# Designing a minibinder against a DUF4168 domain-containing protein

A site that mixes charged and nonpolar side chains asks a binder to cover the greasy parts without stranding the charges away from water. The DUF4168 domain-containing protein from Cyanophyceae poses this problem on a helical surface, where arginine and lysine lie beside valine, isoleucine and phenylalanine. All structures and binding effects described here are computed, not measured.

Target sequence: MDSTNKKMLKQLLWNGCLGVVICATGFGGFPAYSQPGEMIAQSSSEMAAKDISQQELEKFAKAIADLRAIDEQTQQRMIEAVQATGMSPEEFMEIGKQEDTQMNLSADKQMQFEEALEAVRDLNEEDRKKKRVAVQEAGLEISRFNEIGRIVENNRDLQKQVVEILSR

Starting minibinder, 76 residues: MTLKEELYEILEDFPKDVREKFVELIFNHKGKSKEEIKKDILELLEKLGQKFMPFTDLDEIREKLYDVAFKVIEEN

Co-folded model of the target and the binder:
């Protein structure tokens, strides 16, 4: 598995957008990943916040909620797809993370991993398509959603407003 | 469709300021080799794209950017 597949696998394990992180690389030392408000609370940038209307921020928050639901559904489908090959999700992730120092794999485990990887890639493509639709149905162009996400990530006041909208 | 218009279409998922950086990189890139511009494109994608583009196929975008950049260089 080349470096491109490693990057894709890491993105799948993170599984999405602002505030959803499923896997910690090598440690459980990031409590912020289990606390959505803390994951949003980053350093702030006040200069960009003026370009986001309240209406846009509400659309962004709606999109985030829908993306989280899609993430949860896709994660469950990926877990089930991996298990259907006979491989545990933990073993699948371990093999994918350590390809360049790969453990000895039997022919059966190699086949199971390749089948699981194919199924996970297909689910990831479906996930991306669903997420694009969800953002557009929330009323944002994809580029504007990504722009707002970058601004919100760097602005604590906007993070608090998004969390407040999501809690309604 | 012009090469500039094609580039904007390839970058439709990117925020406006990021799109402008790619347009400037590619169209103000006179005298550079194809290998040099590939390196510059890859570096800019790695710097800006991964953090904010969770459902965009960045590998596909990279290849399309290479194709447009090569055409721009060949039209010089």

In the starting model, the binder's loop residue Phe55 lies against target Val135, Ile142 and Phe145 and the basic Arg128, Lys131 and Arg132. Binder Asp13, Asp17 and Asp57 form salt bridges with target Arg132, Arg150 and Arg128, respectively. Each round applies script-chosen changes to the baseline, the best binder design so far.

## The two contact loops

Round 1. After E12L, P15Y, F52A and T56I, the predicted affinity for the target is much lower. In the baseline, binder Pro15 rests on target Glu147 and Arg150, and binder Phe52 also meets that arginine, while Glu12 and Thr56 of the binder are peripheral. The variant cannot be placed reliably, so disturbed packing around the arginine is only a possible cause.

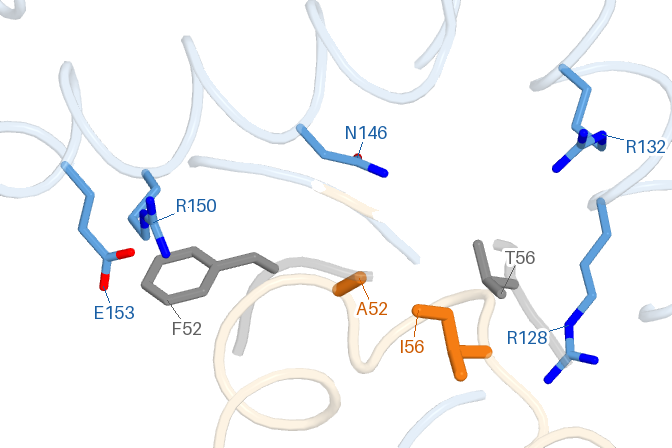
F52A and T56I laid onto the baseline pose near target Arg128, Arg132, Asn146 and Arg150, with old side chains gray, new ones orange and target residues blue. Each close-up shows one of several predicted models, with close polar atoms joined by dashes; the text counts only contacts that most of the models share.

Round 2. The E12K, D13E, D17E and F52E variant, set against the baseline, is a weaker predicted binder. It has no dependable pose. Glutamate preserves the charge of binder Asp13 and Asp17 but adds length, which may suit their salt bridges less well, and the ring lying on target Arg150 is removed at the same time.

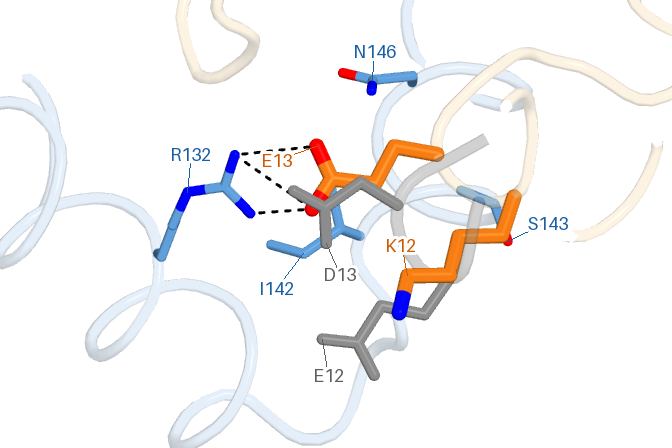
D13E and E12K beside target Arg132, Ile142, Ser143 and Asn146.

Round 3. With F14N, P15I, F55V and D59F, the modelled binder appears to hold the target far less tightly. Binder Phe14 only grazes target Ser143, and Asp59 in binder helix 4 has no stable partner, whereas the other two positions pack directly on the target. Valine may be too short to replace binder Phe55, but the variant's placement is too uncertain to confirm this.

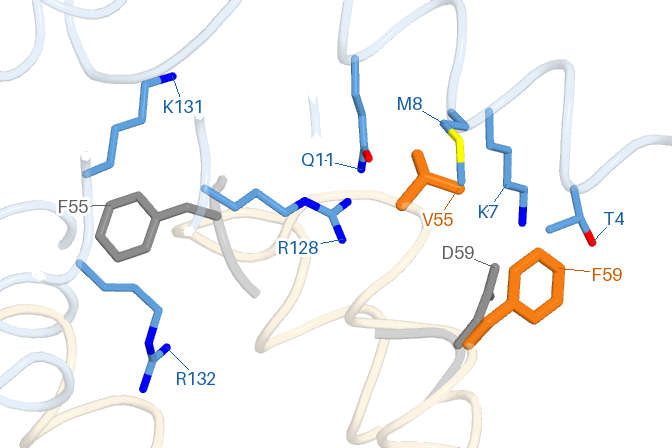
F55V and D59F laid onto the baseline pose, with target Lys7, Met8, Arg128, Lys131 and Arg132.

Round 4. E12I and F55Y together are expected to weaken the complex. Tyrosine adds a hydroxyl to the ring facing target Val135, Ile142 and Phe145, and burying that group without a partner would be costly. No reliable pose supports this inference, and the loss of binder Glu12 may contribute. The starting design remains the baseline.

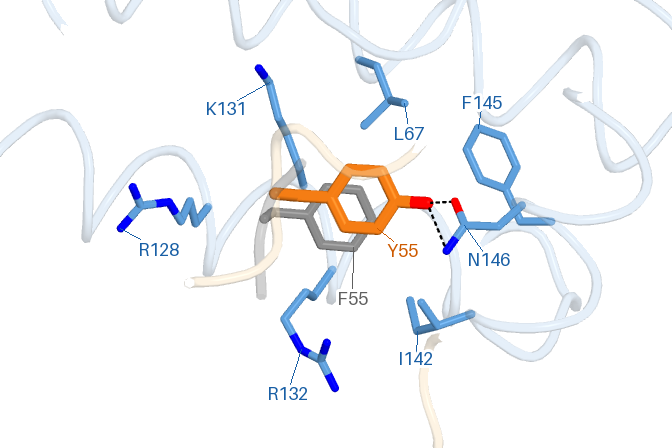
F55Y among target Leu67, Lys131, Arg132, Ile142 and Phe145.

## The loop between binder helices 3 and 4

Round 5. P54Q is expected to improve binding greatly, and it is carried forward. The proline brushes target Arg128 and Asn146, and the glutamine likewise makes only light contact, with target Leu67, Arg128, Lys131 and Phe145.

The binder, however, shifts. Its Phe52 and Phe55 now pack against target Asn146, the Phe55 backbone hydrogen-bonds to target Arg132, and binder Asp17 is no longer close to the like charge of target Glu147. Proline restricts backbone geometry, so replacing it plausibly lets the neighboring residues settle better.

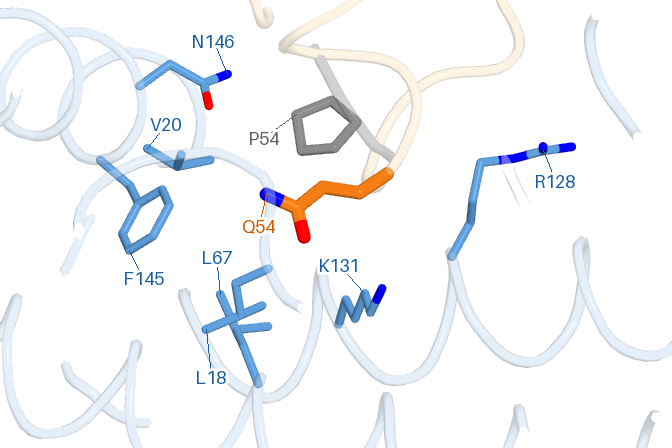
P54Q with target Leu67, Arg128, Lys131, Phe145 and Asn146.

Round 6. After E12L and M53F, the computed affinity is lower. Binder position 12 skims target Ser143 both before and after. Binder Met53 lightly touches target Gln11 and Arg128, and phenylalanine retains only the touch on Arg128. Neither new hydrophobic side chain finds real packing, but these small differences do not explain the decline.

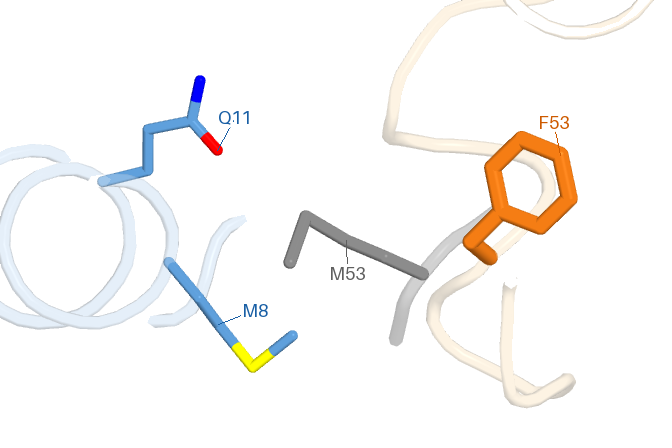
M53F near target Met8 and Gln11.

Round 7. The F52H variant is predicted to be a weaker binder than the baseline. Histidine keeps the packing on target Asn146 and Arg150 and adds a backbone hydrogen bond to the former. Further along the loop, binder Asp57 loses its salt bridge to target Arg128, which may outweigh the local gain.

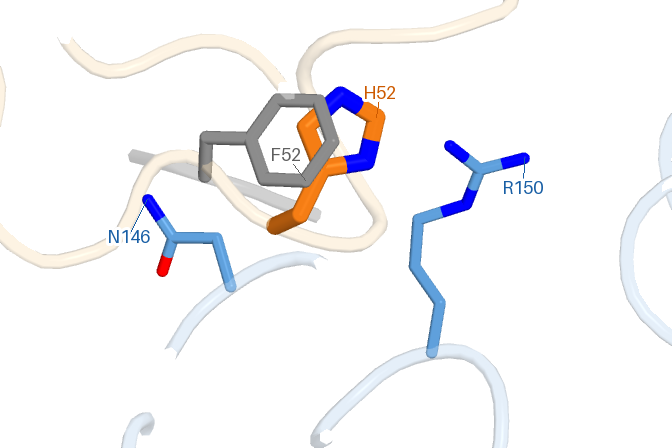
F52H beside target Asn146 and Arg150, with the old binder laid onto the new pose.

Round 8. With F52M and Q54L, the binder appears in the model to bind much less tightly. Methionine stays on target Asn146 but gives up Arg150, and leucine leaves the glutamine's neighbors for target Tyr33. The backbone hydrogen bond from binder Phe55 to target Arg132 also disappears, suggesting a less well seated loop.

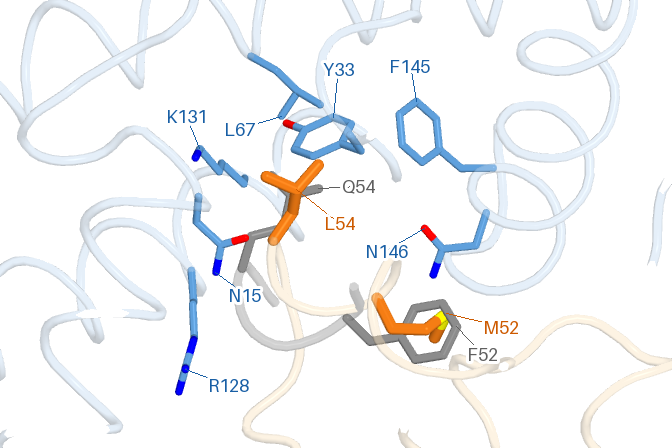
Q54L and F52M with target Tyr33, Leu67, Lys131, Phe145 and Asn146.

Round 9. M53A and F55L are expected to strengthen the complex, and both enter the baseline. Alanine, like the methionine before it, only grazes target Arg128. Leucine gives up the ring's contacts with target Leu67 and Asn146 but keeps Lys131, Arg132, Val135, Ile142 and Phe145, along with the backbone bond to Arg132.

The pose adjusts, bringing binder Lys51 against target Arg150 and binder Gln54 against target Lys131. A less bulky loop may fit more closely, although neither change can be credited alone.

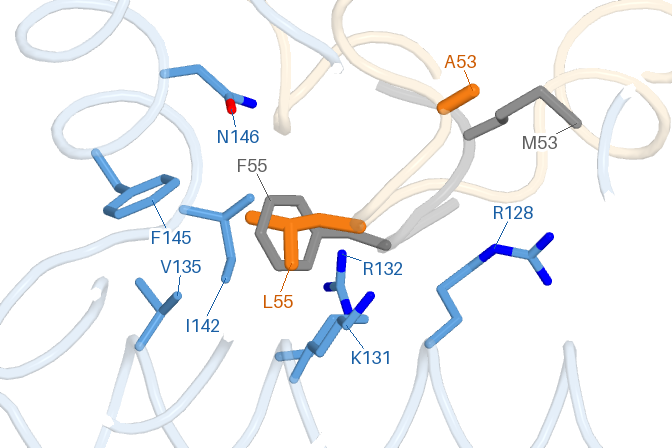
F55L and M53A among target Arg128, Lys131, Arg132, Val135, Ile142 and Phe145.

## The central loop and the binder's helices

Round 10. K16A, K51P, F52Y and T56I are expected to improve binding, and all four are retained. In binder helix 2, Lys16 has no steady partner, whereas Ala16 makes a backbone hydrogen bond to target Glu147. Binder Pro51 just reaches target Tyr33 and removes a positive charge from beside target Arg150.

Binder Tyr52 packs on target Asn146 but no longer on Arg150, and binder Ile56 remains peripheral. As the pose moves, binder Ala53 gains a backbone hydrogen bond to target Arg128. Reduced repulsion and the new backbone bonds are plausible contributors.

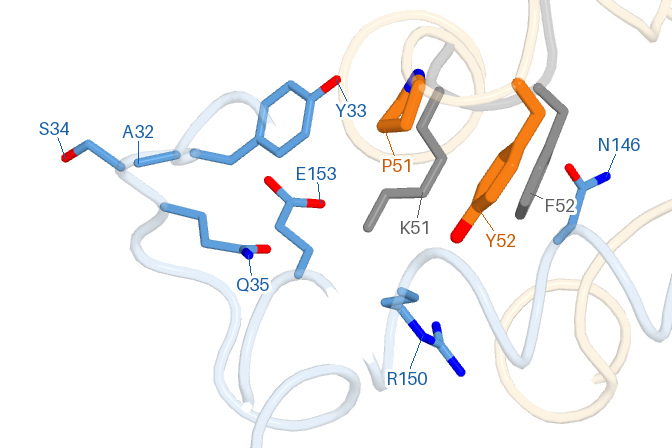
K51P and F52Y with target Tyr33, Asn146, Arg150 and Glu153.

Round 11. After A16Y, Y52N, L55E and I56E, the predicted affinity is far lower. No trustworthy pose emerges. A likely liability is the carboxylate replacing binder Leu55, since a charge is expensive to bury against target Val135, Ile142 and Phe145. The binder's contacts with target Glu147 and Asn146, made from positions 16 and 52, may also suffer.

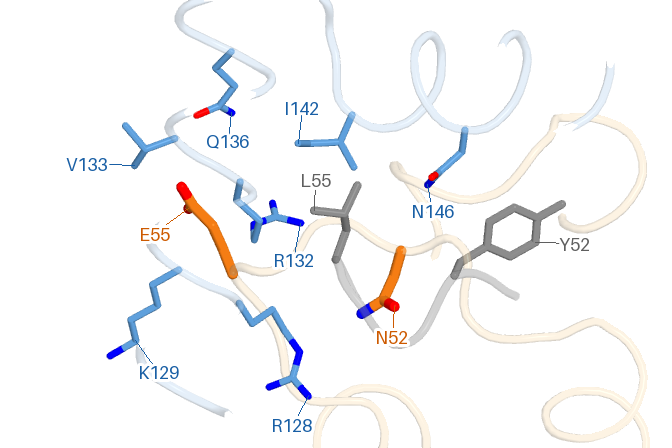
L55E and Y52N laid onto the baseline pose, near target Arg128, Arg132, Ile142 and Asn146.

Round 12. Compared with the baseline, the L42H, A53L, L55E and D57S variant is computed to be a much weaker binder. Binder Glu55 leaves the nonpolar patch and makes a backbone hydrogen bond to target Arg128. Binder Leu53 takes its place on target Lys131, Val135, Ile142 and Phe145, suggesting that the patch prefers hydrocarbon despite its basic surroundings.

The rearrangement seems costly. Binder Gln54 loses its hydrogen bond to target Lys131, binder Pro15 leaves target Arg150, and binder Asp17 again approaches target Glu147. Serine lacks the contact of binder Asp57 with target Arg128, while position 42 in binder helix 3 stays out of steady contact.

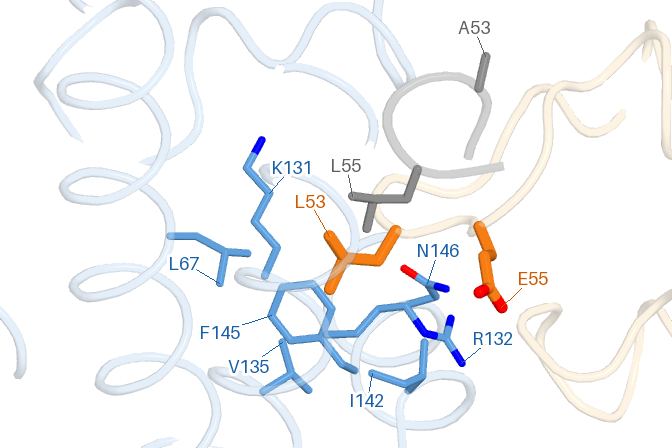
A53L and L55E with target Lys131, Val135, Ile142 and Phe145, the old binder laid onto the new pose.

Round 13. With L42V, Q54R, L55I and D57E, the binder is predicted to bind far less tightly. Binder Arg54 trades the glutamine's hydrogen bond to target Lys131 for packing on target Val21 and Tyr33, perhaps repelled by the lysine. Binder Ile55 keeps most of the leucine's contacts but misses target Val135. Binder Glu57 gains a salt bridge to target Arg128, apparently too little to compensate, and binder Val42 remains unengaged.

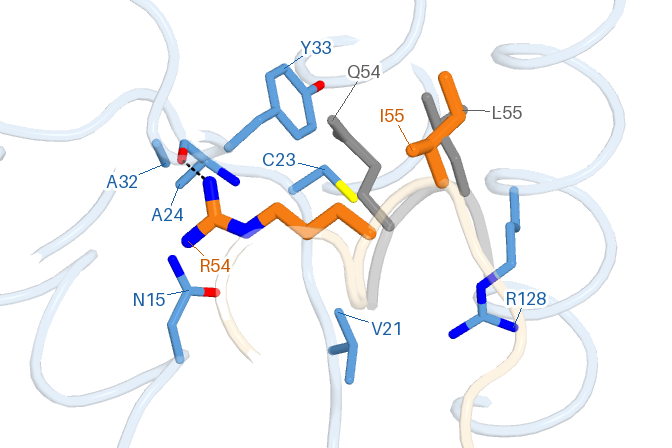
L55I and Q54R with target Val21, Tyr33 and Arg128.

Round 14. Y52F, A53M, Q54L and I73L are expected to weaken the complex greatly. In a shifted pose, binder Phe52 regains target Arg150, but binder Met53 lacks the alanine's backbone bond to target Arg128, and binder Leu54 exchanges target Lys131 for Phe30. Position 73 in binder helix 4 has no stable contact in either design. As in round 8, leucine at 54 finds an aromatic partner elsewhere, which may unseat the loop.

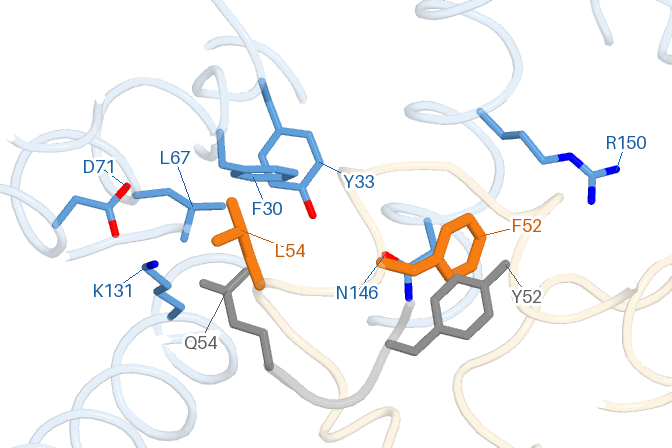
Q54L and Y52F with target Phe30, Tyr33, Lys131, Asn146 and Arg150.

Round 15. D17N, L42Y, K47N and D59Y are expected to weaken binding sharply. Of the binder residues replaced, only Asp17 has a steady partner, target Arg150, and neutral asparagine cannot reproduce that salt bridge. The variant lacks a dependable pose, however, and the other changes could act through binder helices 3 and 4.

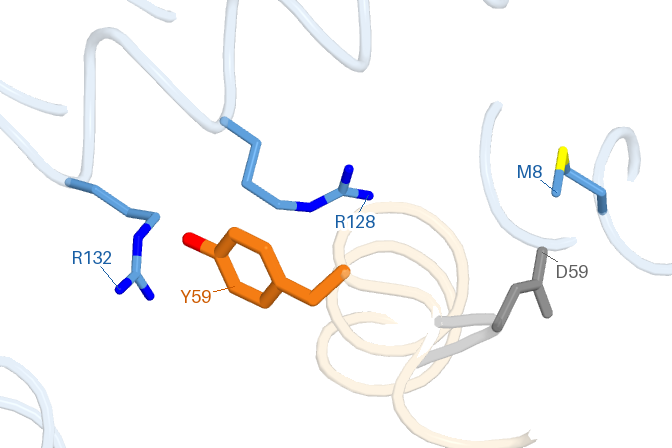
D59Y laid onto the baseline pose, near target Met8, Arg128 and Arg132.

Round 16. After L55I and I56F, the modelled affinity is much lower. In the baseline, binder Leu55 covers the nonpolar patch while binder Ile56 only brushes target Arg128 and Asn146. Isoleucine branches closer to the backbone than leucine and may fit the patch poorly, in keeping with round 13. The added ring could also be responsible, as the variant's contacts are unresolved.

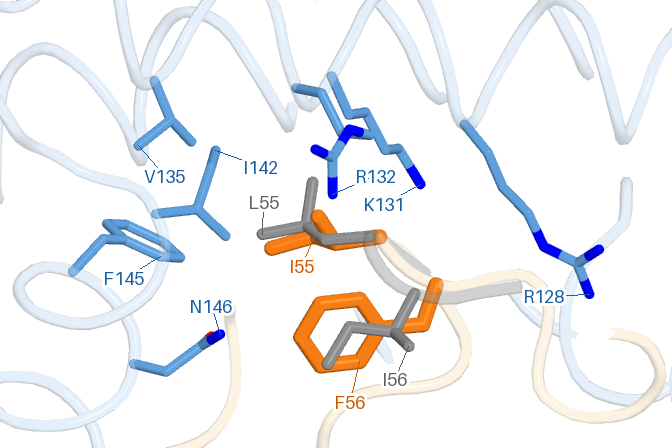
L55I and I56F among target Arg128, Arg132, Val135, Ile142, Phe145 and Asn146.

## The interface as a whole

The best design is that of round 10, which is predicted to bind far better than the start and has a confidently modelled interface. It carries K16A, K51P, F52Y, M53A, P54Q, F55L and T56I.

Final sequence: MTLKEELYEILEDFPADVREKFVELIFNHKGKSKEEIKKDILELLEKLGQPYAQLIDLDEIREKLYDVAFKVIEEN

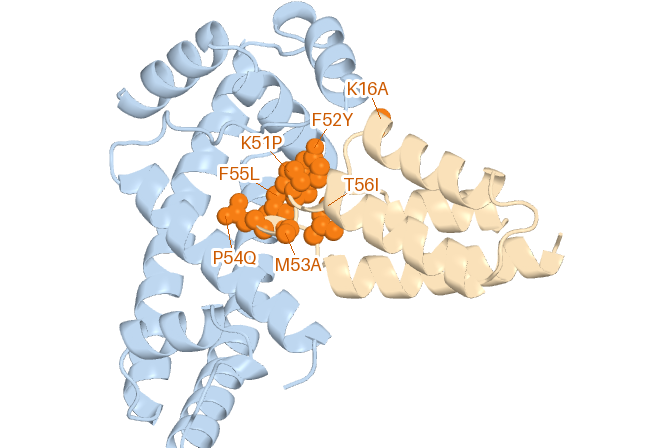
The final complex, with the target pale blue, the binder pale orange and side chains that differ from the start as orange spheres.

The predictions favor a nonpolar anchor at binder position 55, covering target Val135, Ile142 and Phe145. Leucine serves in the best design, and phenylalanine also occupies the patch. Beside it they favor Gln54, the only gain traced to a single change, which ultimately hydrogen-bonds to target Lys131. The favored binder loop also has a small residue at 53, tyrosine or phenylalanine at 52 against target Asn146, and no positive charge at 51.

Around this center, the models favor acidic side chains facing basic ones, with binder Asp13, Asp17, Glu46 and Asp57 meeting target Arg132, Arg150, Lys7 and Arg128, respectively. Binder Pro15 and Leu48 add packing, and binder Ala16 and Ala53 contribute backbone hydrogen bonds.

The predictions disfavor histidine at binder position 52. They also argue against charged, hydroxyl-bearing or beta-branched residues at 55, leucine or arginine at 54, and replacement of binder Asp13, Pro15 or Asp17, although these warnings rest on rounds that combine several changes.